A methionine on a loop of the target lies at the heart of this site, contacted by both chains of an antibody Fv. The target is a thioredoxin family protein from Candidatus Methanofastidiosa.

Target: MEFYGAECPTCKEMEKHLLKLKEVEGIEVTQFEVWHNSINQSIMMKYAKSRCMGVPFLFNKKNETFLCGLHDYESVKNWAKGVKE

Starting antibody: VH: QVQLVQSGAEVKKPGSSVKVSCKASGGDLGGHATSWVRQAPGQGLEWMGGIKPKLERRNYAQKFQGRVTITADESTSTAYMELSSLRSEDTAVYYCARHTKPFSSDFYFDVWGQGTMVTVSS VL: QSVLTQPPSVSGAPGQRVTISCTGGNSNIIKYAAVHWYQQLPGAAPKLLIYGNNFKDSGVPDRFSGSQSGTSASLAITGLQADDEADYYCQSVDNNTQTVFFGGGTQLTVL

In silico complex, binder last:
Amino acid sequence: MEFYGAECPTCKEMEKHLLKLKEVEGIEVTQFEVWHNSINQSIMMKYAKSRCMGVPFLFNKKNETFLCGLHDYESVKNWAKGVKE
Amino acid sequence: QVQLVQSGAEVKKPGSSVKVSCKASGGDLGGHATSWVRQAPGQGLEWMGGIKPKLERRNYAQKFQGRVTITADESTSTAYMELSSLRSEDTAVYYCARHTKPFSSDFYFDVWGQGTMVTVSS
Amino acid sequence: QSVLTQPPSVSGAPGQRVTISCTGGNSNIIKYAAVHWYQQLPGAAPKLLIYGNNFKDSGVPDRFSGSQSGTSASLAITGLQADDEADYYCQSVDNNTQTVFFGGGTQLTVL
Repeated sequence: MEFYGAECPTCKEMEKHLLKLKEVEGIEVTQFEVWHNSINQSIMMKYAKSRCMGVPFLFNKKNETFLCGLHDYESVKNWAKGVKE
Repeated sequence: QVQLVQSGAEVKKPGSSVKVSCKASGGDLGGHATSWVRQAPGQGLEWMGGIKPKLERRNYAQKFQGRVTITADESTSTAYMELSSLRSEDTAVYYCARHTKPFSSDFYFDVWGQGTMVTVSS
Repeated sequence: QSVLTQPPSVSGAPGQRVTISCTGGNSNIIKYAAVHWYQQLPGAAPKLLIYGNNFKDSGVPDRFSGSQSGTSASLAITGLQADDEADYYCQSVDNNTQTVFFGGGTQLTVL
């Protein structure tokens, strides 16, 4: 899952990584816009407590690993594939 | 349009505490994080900490850990910063500042209070 | 040491262009987080100029611009005016510690 803001500059950079992840690895990340969607804000609050103060926020429900803020493509790929970091 | 109005200037003795208030008018604090930033005379801006009420999170700069307490009262739209064990080096203007979005790692401060001068002298 | 490094001062003549750098050093903070810029006029609270590396706040003249590349960000002021004389601060965050950092500030003098 990715939580993002539509006007968030670092979220726009993360989008490039998610597009590359889909094209190269075939992995698609479900995205939730939280700056203009109150339902998605409530979803984000459930997972972001104690982990992250804001978007972009990546969370894996299966293993509870996360990335808080912008990271490079290799970190995003490792997170998506379940590689320990 | 949101405005942040801070409490008035204070003169304190070393070893005492100060509590500065920051009231939002024309809006509220509920959805926005609030930070406290100080500036000693002739010096730069120094972030002290912040509160994100919706995430029930408080973060403090390591330098102030154990001496600063940041709180918010949603019913009065007021944030507070309390600094204990005051020293002469704590003489500064203390600003409250609002973050633009509640859930943003793009932390920028779009609204600033007028500042509160705190003087620590014997 | 400040995590964000700015030159202590810059100067320019009216009508000229100046740039103010902001460098994240070894932490790579600027590489992974947006940089924001503030103007502080004498005796006043800071005022937001640029957010998200290159977005101007409402009412900021077009002659102010921001950019980011690698571990460095820059504020550019073209058509320099006397009332641009102020202190300028860059600001970012460390996403790992969720800590806010300001640069040391740059005093702009208009000659």

That methionine is Met53. Target residues have no prefix, while H: and L: mark the binder's heavy and light chains, numbered sequentially rather than by an antibody scheme. All structures are computed, and every effect on binding is a prediction drawn from them, not a measurement. Each trial is compared with the baseline, the best design so far.

## Trial 1

The likely effect of H:Lys52→Val is stronger predicted binding. In CDR-H2, lysine packs against Met53 and hydrogen-bonds to its backbone; valine keeps only the packing. H:Ser105 also loses a hydrogen bond to Val55, but H:Leu55 gains Ala48 and a backbone bond with Ser50, and H:Glu56 reaches Lys49. A nonpolar residue may let this loop settle closer. The edit joins the baseline.

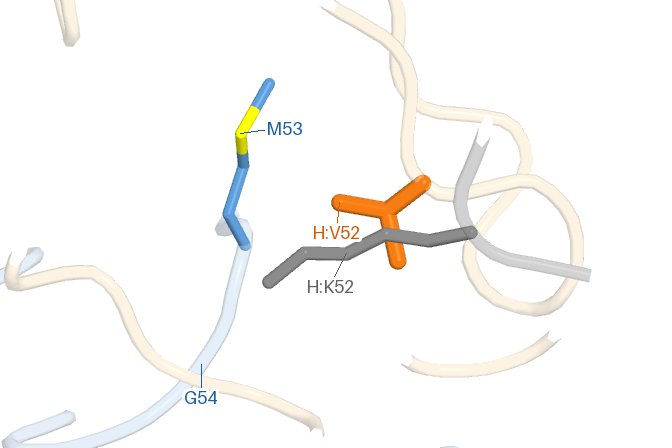
H:Lys52→Val beside Met53 and Gly54, with the old side chain gray, the new one orange and target residues blue. Only one of the repeated predictions is pictured each time, with dashes for its possible hydrogen bonds; some don't hold up in repeat predictions, and the text doesn't count them.

## Trial 2

The interaction between the target and the H:Asp106→Ser variant is predicted to suffer. The CDR-H3 aspartate rests against Thr10, at the start of a helix, where negative charge is often welcome. The variant cannot be placed reliably, so the cause is uncertain. Aspartate stays.

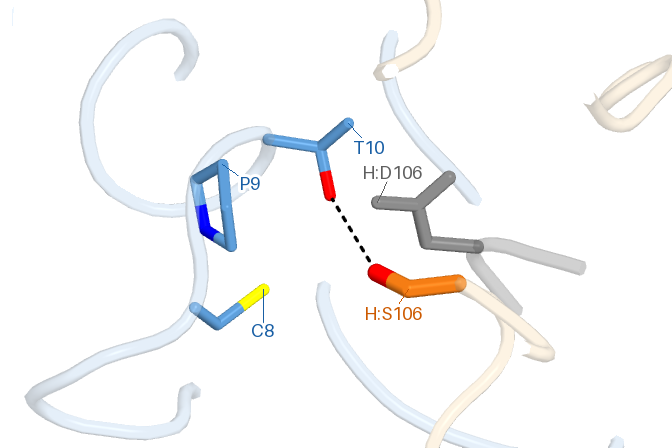
H:Asp106→Ser with Cys8, Pro9 and Thr10.

## Trial 3

H:Phe103→Asp + H:Ser104→Thr + H:Phe107→Asp probably leaves the modelled binder holding the target far less tightly. In the baseline, H:Phe103 lies against helix residues Gln41, Met44 and Met45, H:Ser104 bonds backbone to backbone with Met53, and H:Phe107 touches Met53. No dependable pose emerges for the variant. Charges beside methionines are a plausible cause, though no edit is isolated. All are dropped.

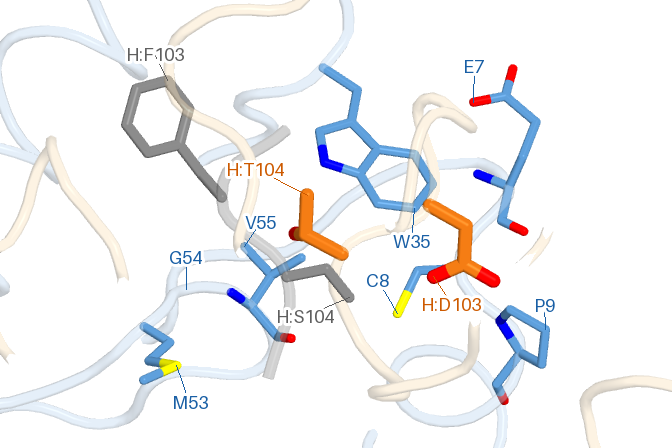
H:Phe103→Asp and H:Ser104→Thr, laid onto the earlier pose, near Trp35, Met53, Gly54 and Val55.

## Trial 4

Following L:Tyr51→Trp, the complex shows essentially unchanged predicted binding. Either ring at this framework position rests on Pro9, so the larger one appears to add little. Tyrosine stays.

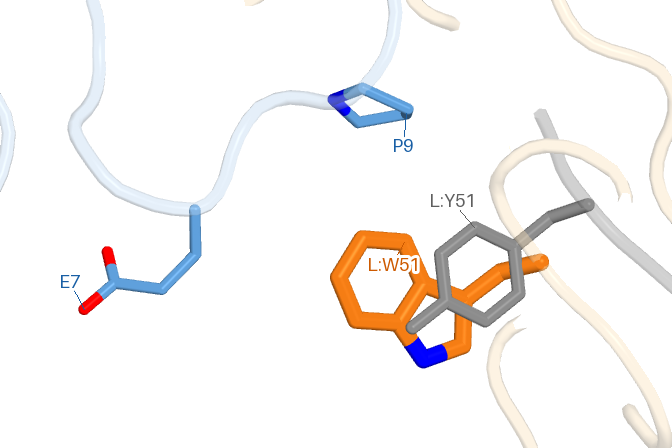
L:Tyr51→Trp with Glu7 and Pro9.

## Trial 5

Provided H:Arg57→Met is present, the binder's hold is expected to tighten. The CDR-H2 arginine touches only Met53, whereas methionine lies along Ser50, Arg51, Cys52 and Met53. A flexible, neutral chain seems to suit this loop, which already carries positive charge. The edit is carried forward.

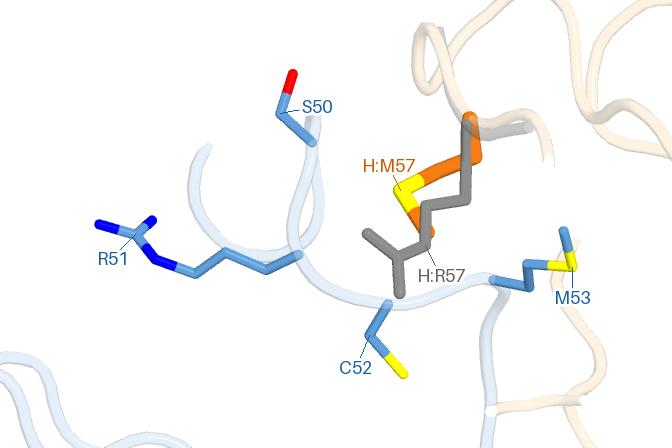
H:Arg57→Met along Ser50, Arg51, Cys52 and Met53.

## Trial 6

Entry H:Ser105→Ala — predicted effect: about neutral for binding. Alanine gives up serine's hydrogen bond to the Gly54 backbone but preserves the backbone pairing with Val55, suggesting that the hydroxyl is dispensable. The baseline is unchanged.

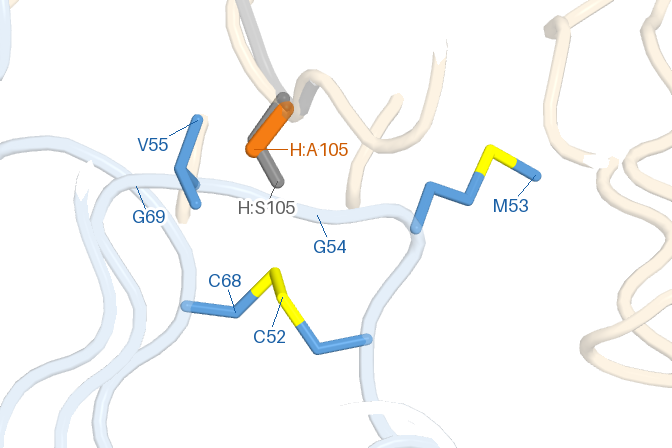
H:Ser105→Ala near Met53, Gly54, Val55 and Cys68.

## Trial 7

The likely effect of H:Phe103→Leu + H:Ser104→Asp + H:Ser105→Ala is that modelled binding gets stronger. Leucine retains the contacts with Gln41, Met44, Met45 and Val55, and its backbone now hydrogen-bonds to Trp35. Aspartate lies against Trp35, while serine's backbone bond with Met53 drops out. Alanine touches Gly54 and still pairs with Val55.

Elsewhere, L:Tyr32 gains Leu70 and His71, while H:Lys54 leaves Met45 and L:Tyr51 leaves Pro9. Since alanine alone is neutral, the benefit probably involves the other edits, which cannot be separated. All three enter the baseline.

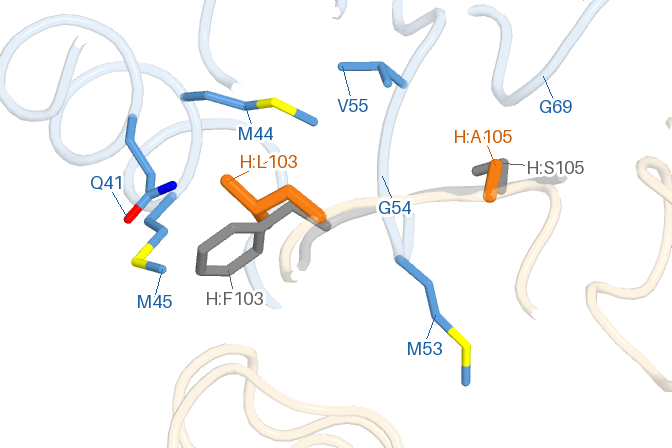
H:Phe103→Leu and H:Ser105→Ala with Gln41, Met44, Met45, Gly54 and Val55.

## Trial 8

The interaction with the H:Asp106→Ile + L:Tyr32→Asp variant is predicted to suffer badly. Isoleucine still touches Thr10 but cannot make the hydrogen bond that aspartate now forms there. In CDR-L1, tyrosine's packing on Leu70, His71 and Asp72 gives way to a negative charge near Asp72, likely a repulsive one. H:Leu103 also loses its bond to Trp35. Either edit could be responsible, and neither is kept.

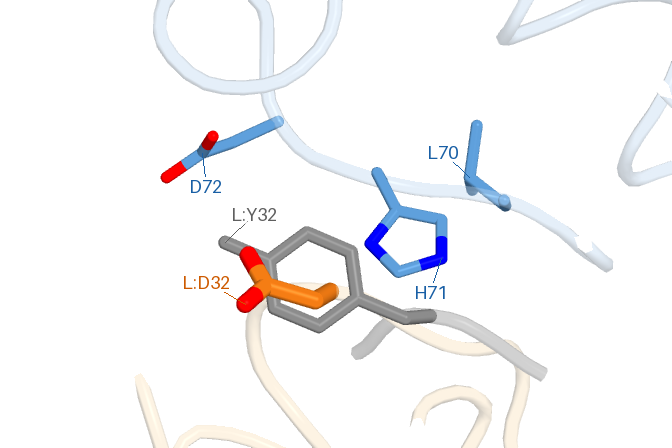
L:Tyr32→Asp with Leu70, His71 and Asp72.

## Trial 9

H:Leu103→Gln + L:Asn95→Leu probably leaves the binder much more weakly attached, according to the prediction. One edit puts a polar amide beside Met44 and Met45; the other removes a CDR-L3 amide that touches Gly69 and hydrogen-bonds to the Leu70 backbone. Both look like mismatches, but the variant has no trustworthy pose to check. The baseline stands.

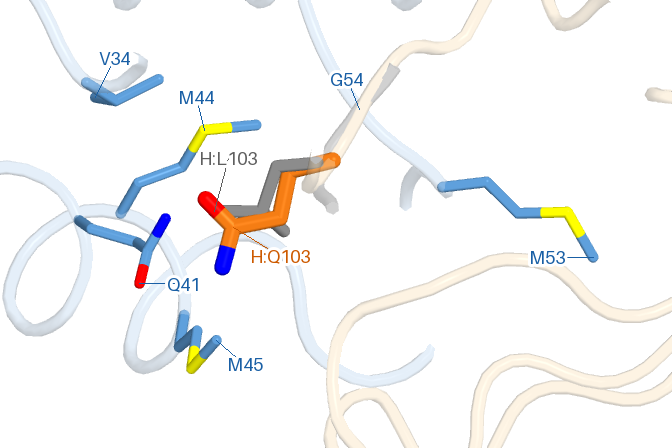
H:Leu103→Gln among Val34, Gln41, Met44 and Met45.

## Trial 10

Following L:Phe55→Arg, computed binding is about the same. This CDR-L2 position trades packing on Pro9 for a hydrogen bond to the Glu7 backbone, while bringing positive charge near Lys12. Gains and costs may cancel. The edit is not adopted here.

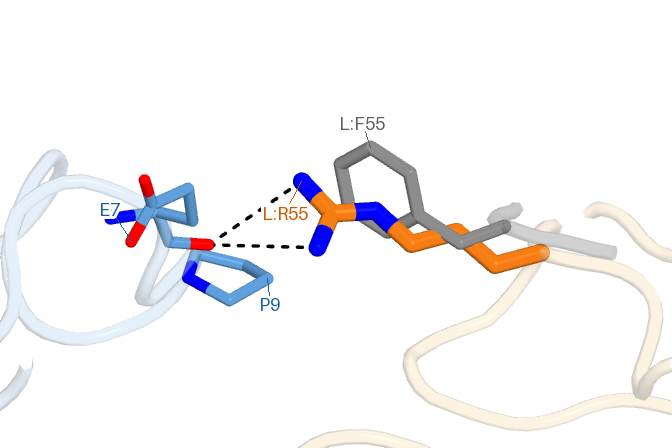
L:Phe55→Arg with Glu7 and Pro9.

## Trial 11

With H:Tyr108→Ser + L:Phe55→Arg present, the binder's hold is expected to tighten. Arginine rests against Glu7 in place of the ring's contact with Pro9, and H:Leu55 gains Lys49. Arginine alone is neutral, which points to H:Ser108 or the combination. Neither residue at H:108 touches the target consistently, so the contacts leave the gain unexplained. Both edits are carried forward.

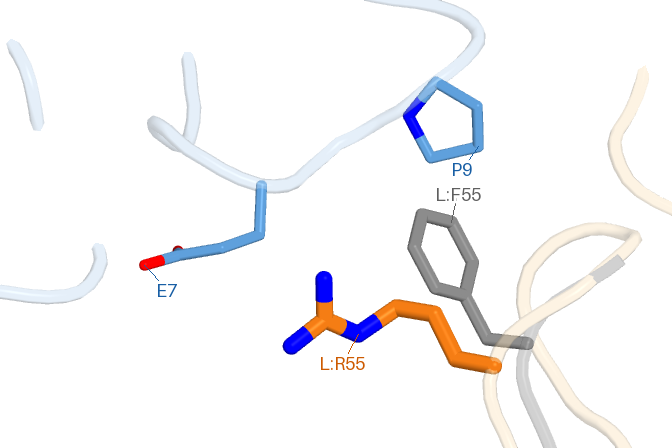
L:Phe55→Arg, in the paired variant, with Glu7 and Pro9.

## Trial 12

Entry H:Val52→Met — predicted effect: favorable for binding. Both residues pack against Met53, and the only other changes are losses: H:Leu55 leaves Lys49 and H:Asn59 leaves Met53. The longer, pliable side chain may fit better, though the contacts do not show it. Methionine joins the baseline.

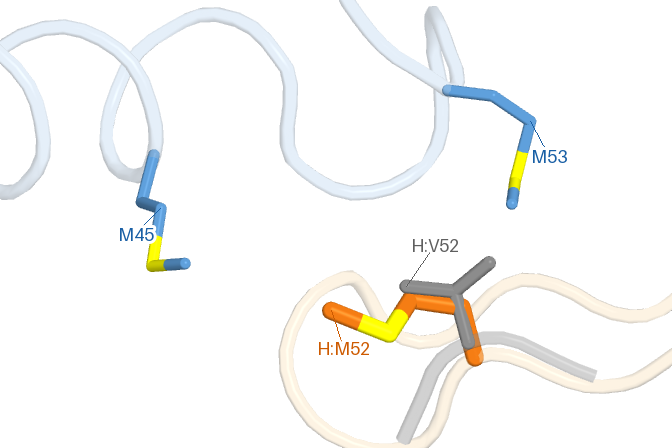
H:Val52→Met with Met45 and Met53.

## Trial 13

The likely effect of H:Asp106→Val + L:Tyr32→Arg + L:Asn95→Pro is much weaker predicted binding. Valine loses the Thr10 hydrogen bond and only grazes Thr10 and Val55. Arginine skims Thr10 and Leu70 instead of covering Leu70 through Asp72. Proline keeps Gly69 but loses the bond to Leu70, and H:Glu56 loses its bond to Ser50. A new hydrogen bond from L:Asn96 to His71 apparently cannot compensate. No single edit can be blamed, and none is kept.

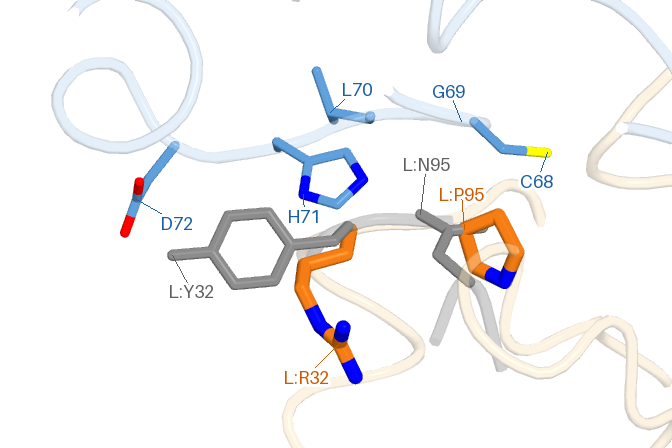
L:Asn95→Pro and L:Tyr32→Arg with Gly69, Leu70, His71 and Asp72.

## Trial 14

The modelled interaction with the H:Met52→Pro variant suffers. Proline still meets Met53, but H:Leu55 loses Ala48 and its Ser50 bond, and H:Glu56 comes off Lys49. These are the contacts gained in trial 1, suggesting that proline's constrained backbone reshapes CDR-H2. Methionine stays.

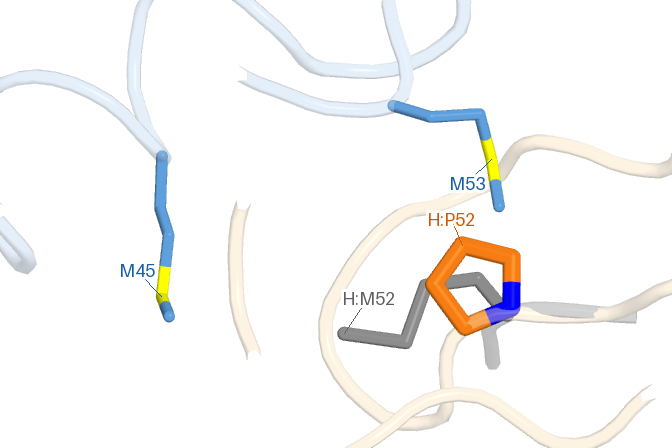
H:Met52→Pro with Met45 and Met53.

## Trial 15

H:Leu103→Ile + L:Asn96→Tyr + L:Gln98→His probably loosens the binder's predicted grip. Isoleucine keeps the helix and Trp35 contacts and adds Gly54, but loses the backbone pairing with Val55. In CDR-L3, tyrosine packs on His71, which asparagine only brushes. Histidine retains Cys68 but lacks glutamine's hydrogen bonds to the Arg51 and Met53 backbone. Lost bonds may outweigh added packing. The set is dropped.

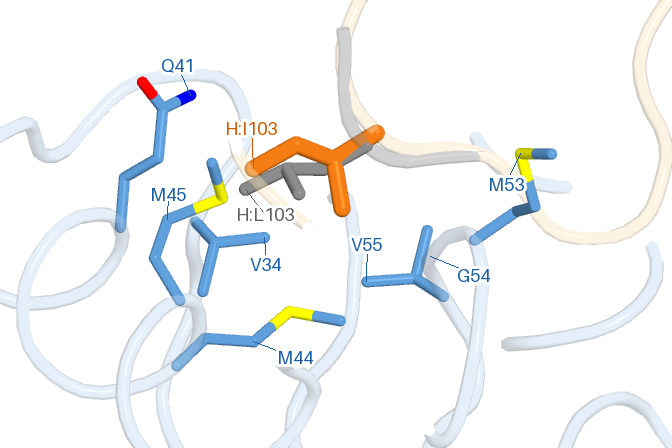
H:Leu103→Ile with Gln41, Met44, Met45, Gly54 and Val55.

## Trial 16

Following H:Leu103→Val, the complex shows impaired predicted binding. Valine keeps the helix and Trp35 contacts but, like isoleucine, loses the Val55 pairing. Both branch next to the backbone, unlike leucine and phenylalanine, which may hinder that bond. Leucine stays.

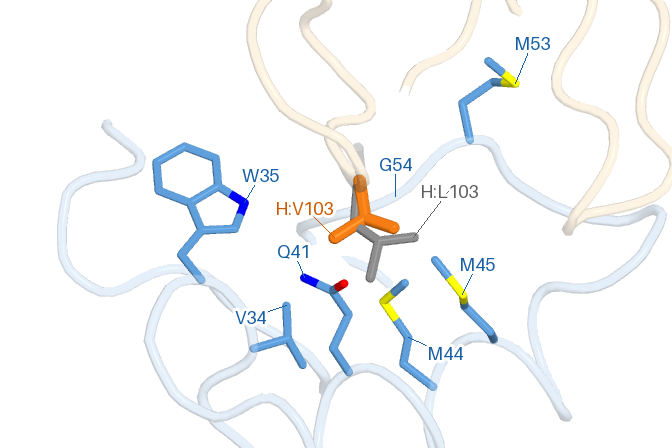
H:Leu103→Val with Trp35, Gln41, Met44 and Met45.

## The resulting design

The best design comes from trial 12 and carries H:Lys52→Met + H:Arg57→Met + H:Leu103 in place of phenylalanine, along with H:Ser104→Asp + H:Ser105→Ala + H:Tyr108→Ser + L:Phe55→Arg. Its interface is modelled with confidence, and its predicted binding is far better than the starting antibody's.

Final antibody: VH: QVQLVQSGAEVKKPGSSVKVSCKASGGDLGGHATSWVRQAPGQGLEWMGGIMPKLEMRNYAQKFQGRVTITADESTSTAYMELSSLRSEDTAVYYCARHTKPLDADFSFDVWGQGTMVTVSS VL: QSVLTQPPSVSGAPGQRVTISCTGGNSNIIKYAAVHWYQQLPGAAPKLLIYGNNRKDSGVPDRFSGSQSGTSASLAITGLQADDEADYYCQSVDNNTQTVFFGGGTQLTVL

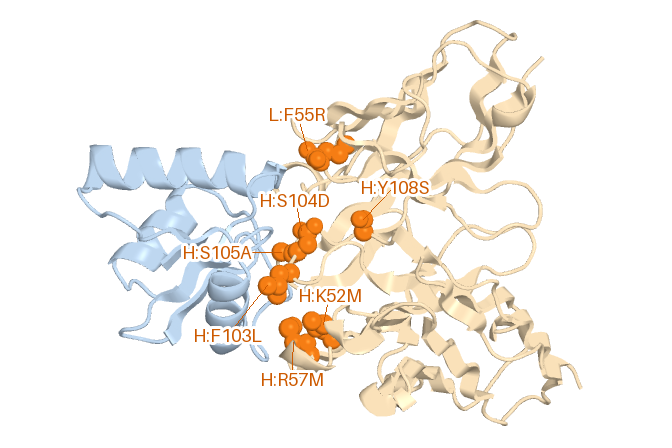
The final complex, with the target pale blue, the binder pale orange and side chains that differ from the start as orange spheres.

## What this target wants

The predictions favor nonpolar side chains around Met53: methionine at H:52 and H:57, with H:Phe107 alongside. CDR-H2 lies against Ala48 through Ser50, where H:Leu55 packs and H:Glu56 forms a salt bridge with Lys49. At H:103 they favor a hydrophobic residue such as leucine that meets Met44 and Met45 while preserving backbone pairing with Val55. A small residue, serine or alanine, serves at H:105.

They also favor keeping H:Asp106 at Thr10 and, on evidence from combined edits only, the L:Tyr32 ring over Leu70 through Asp72 and the backbone-binding amides of L:Asn95 and L:Gln98. L:51 and L:55, near Pro9, appear tolerant.

The models argue against positive charge at H:52 or H:57, proline at H:52 and branching next to the backbone at H:103. Less certainly, they disfavor polar residues at H:103 or H:107 and negative charge beside Asp72.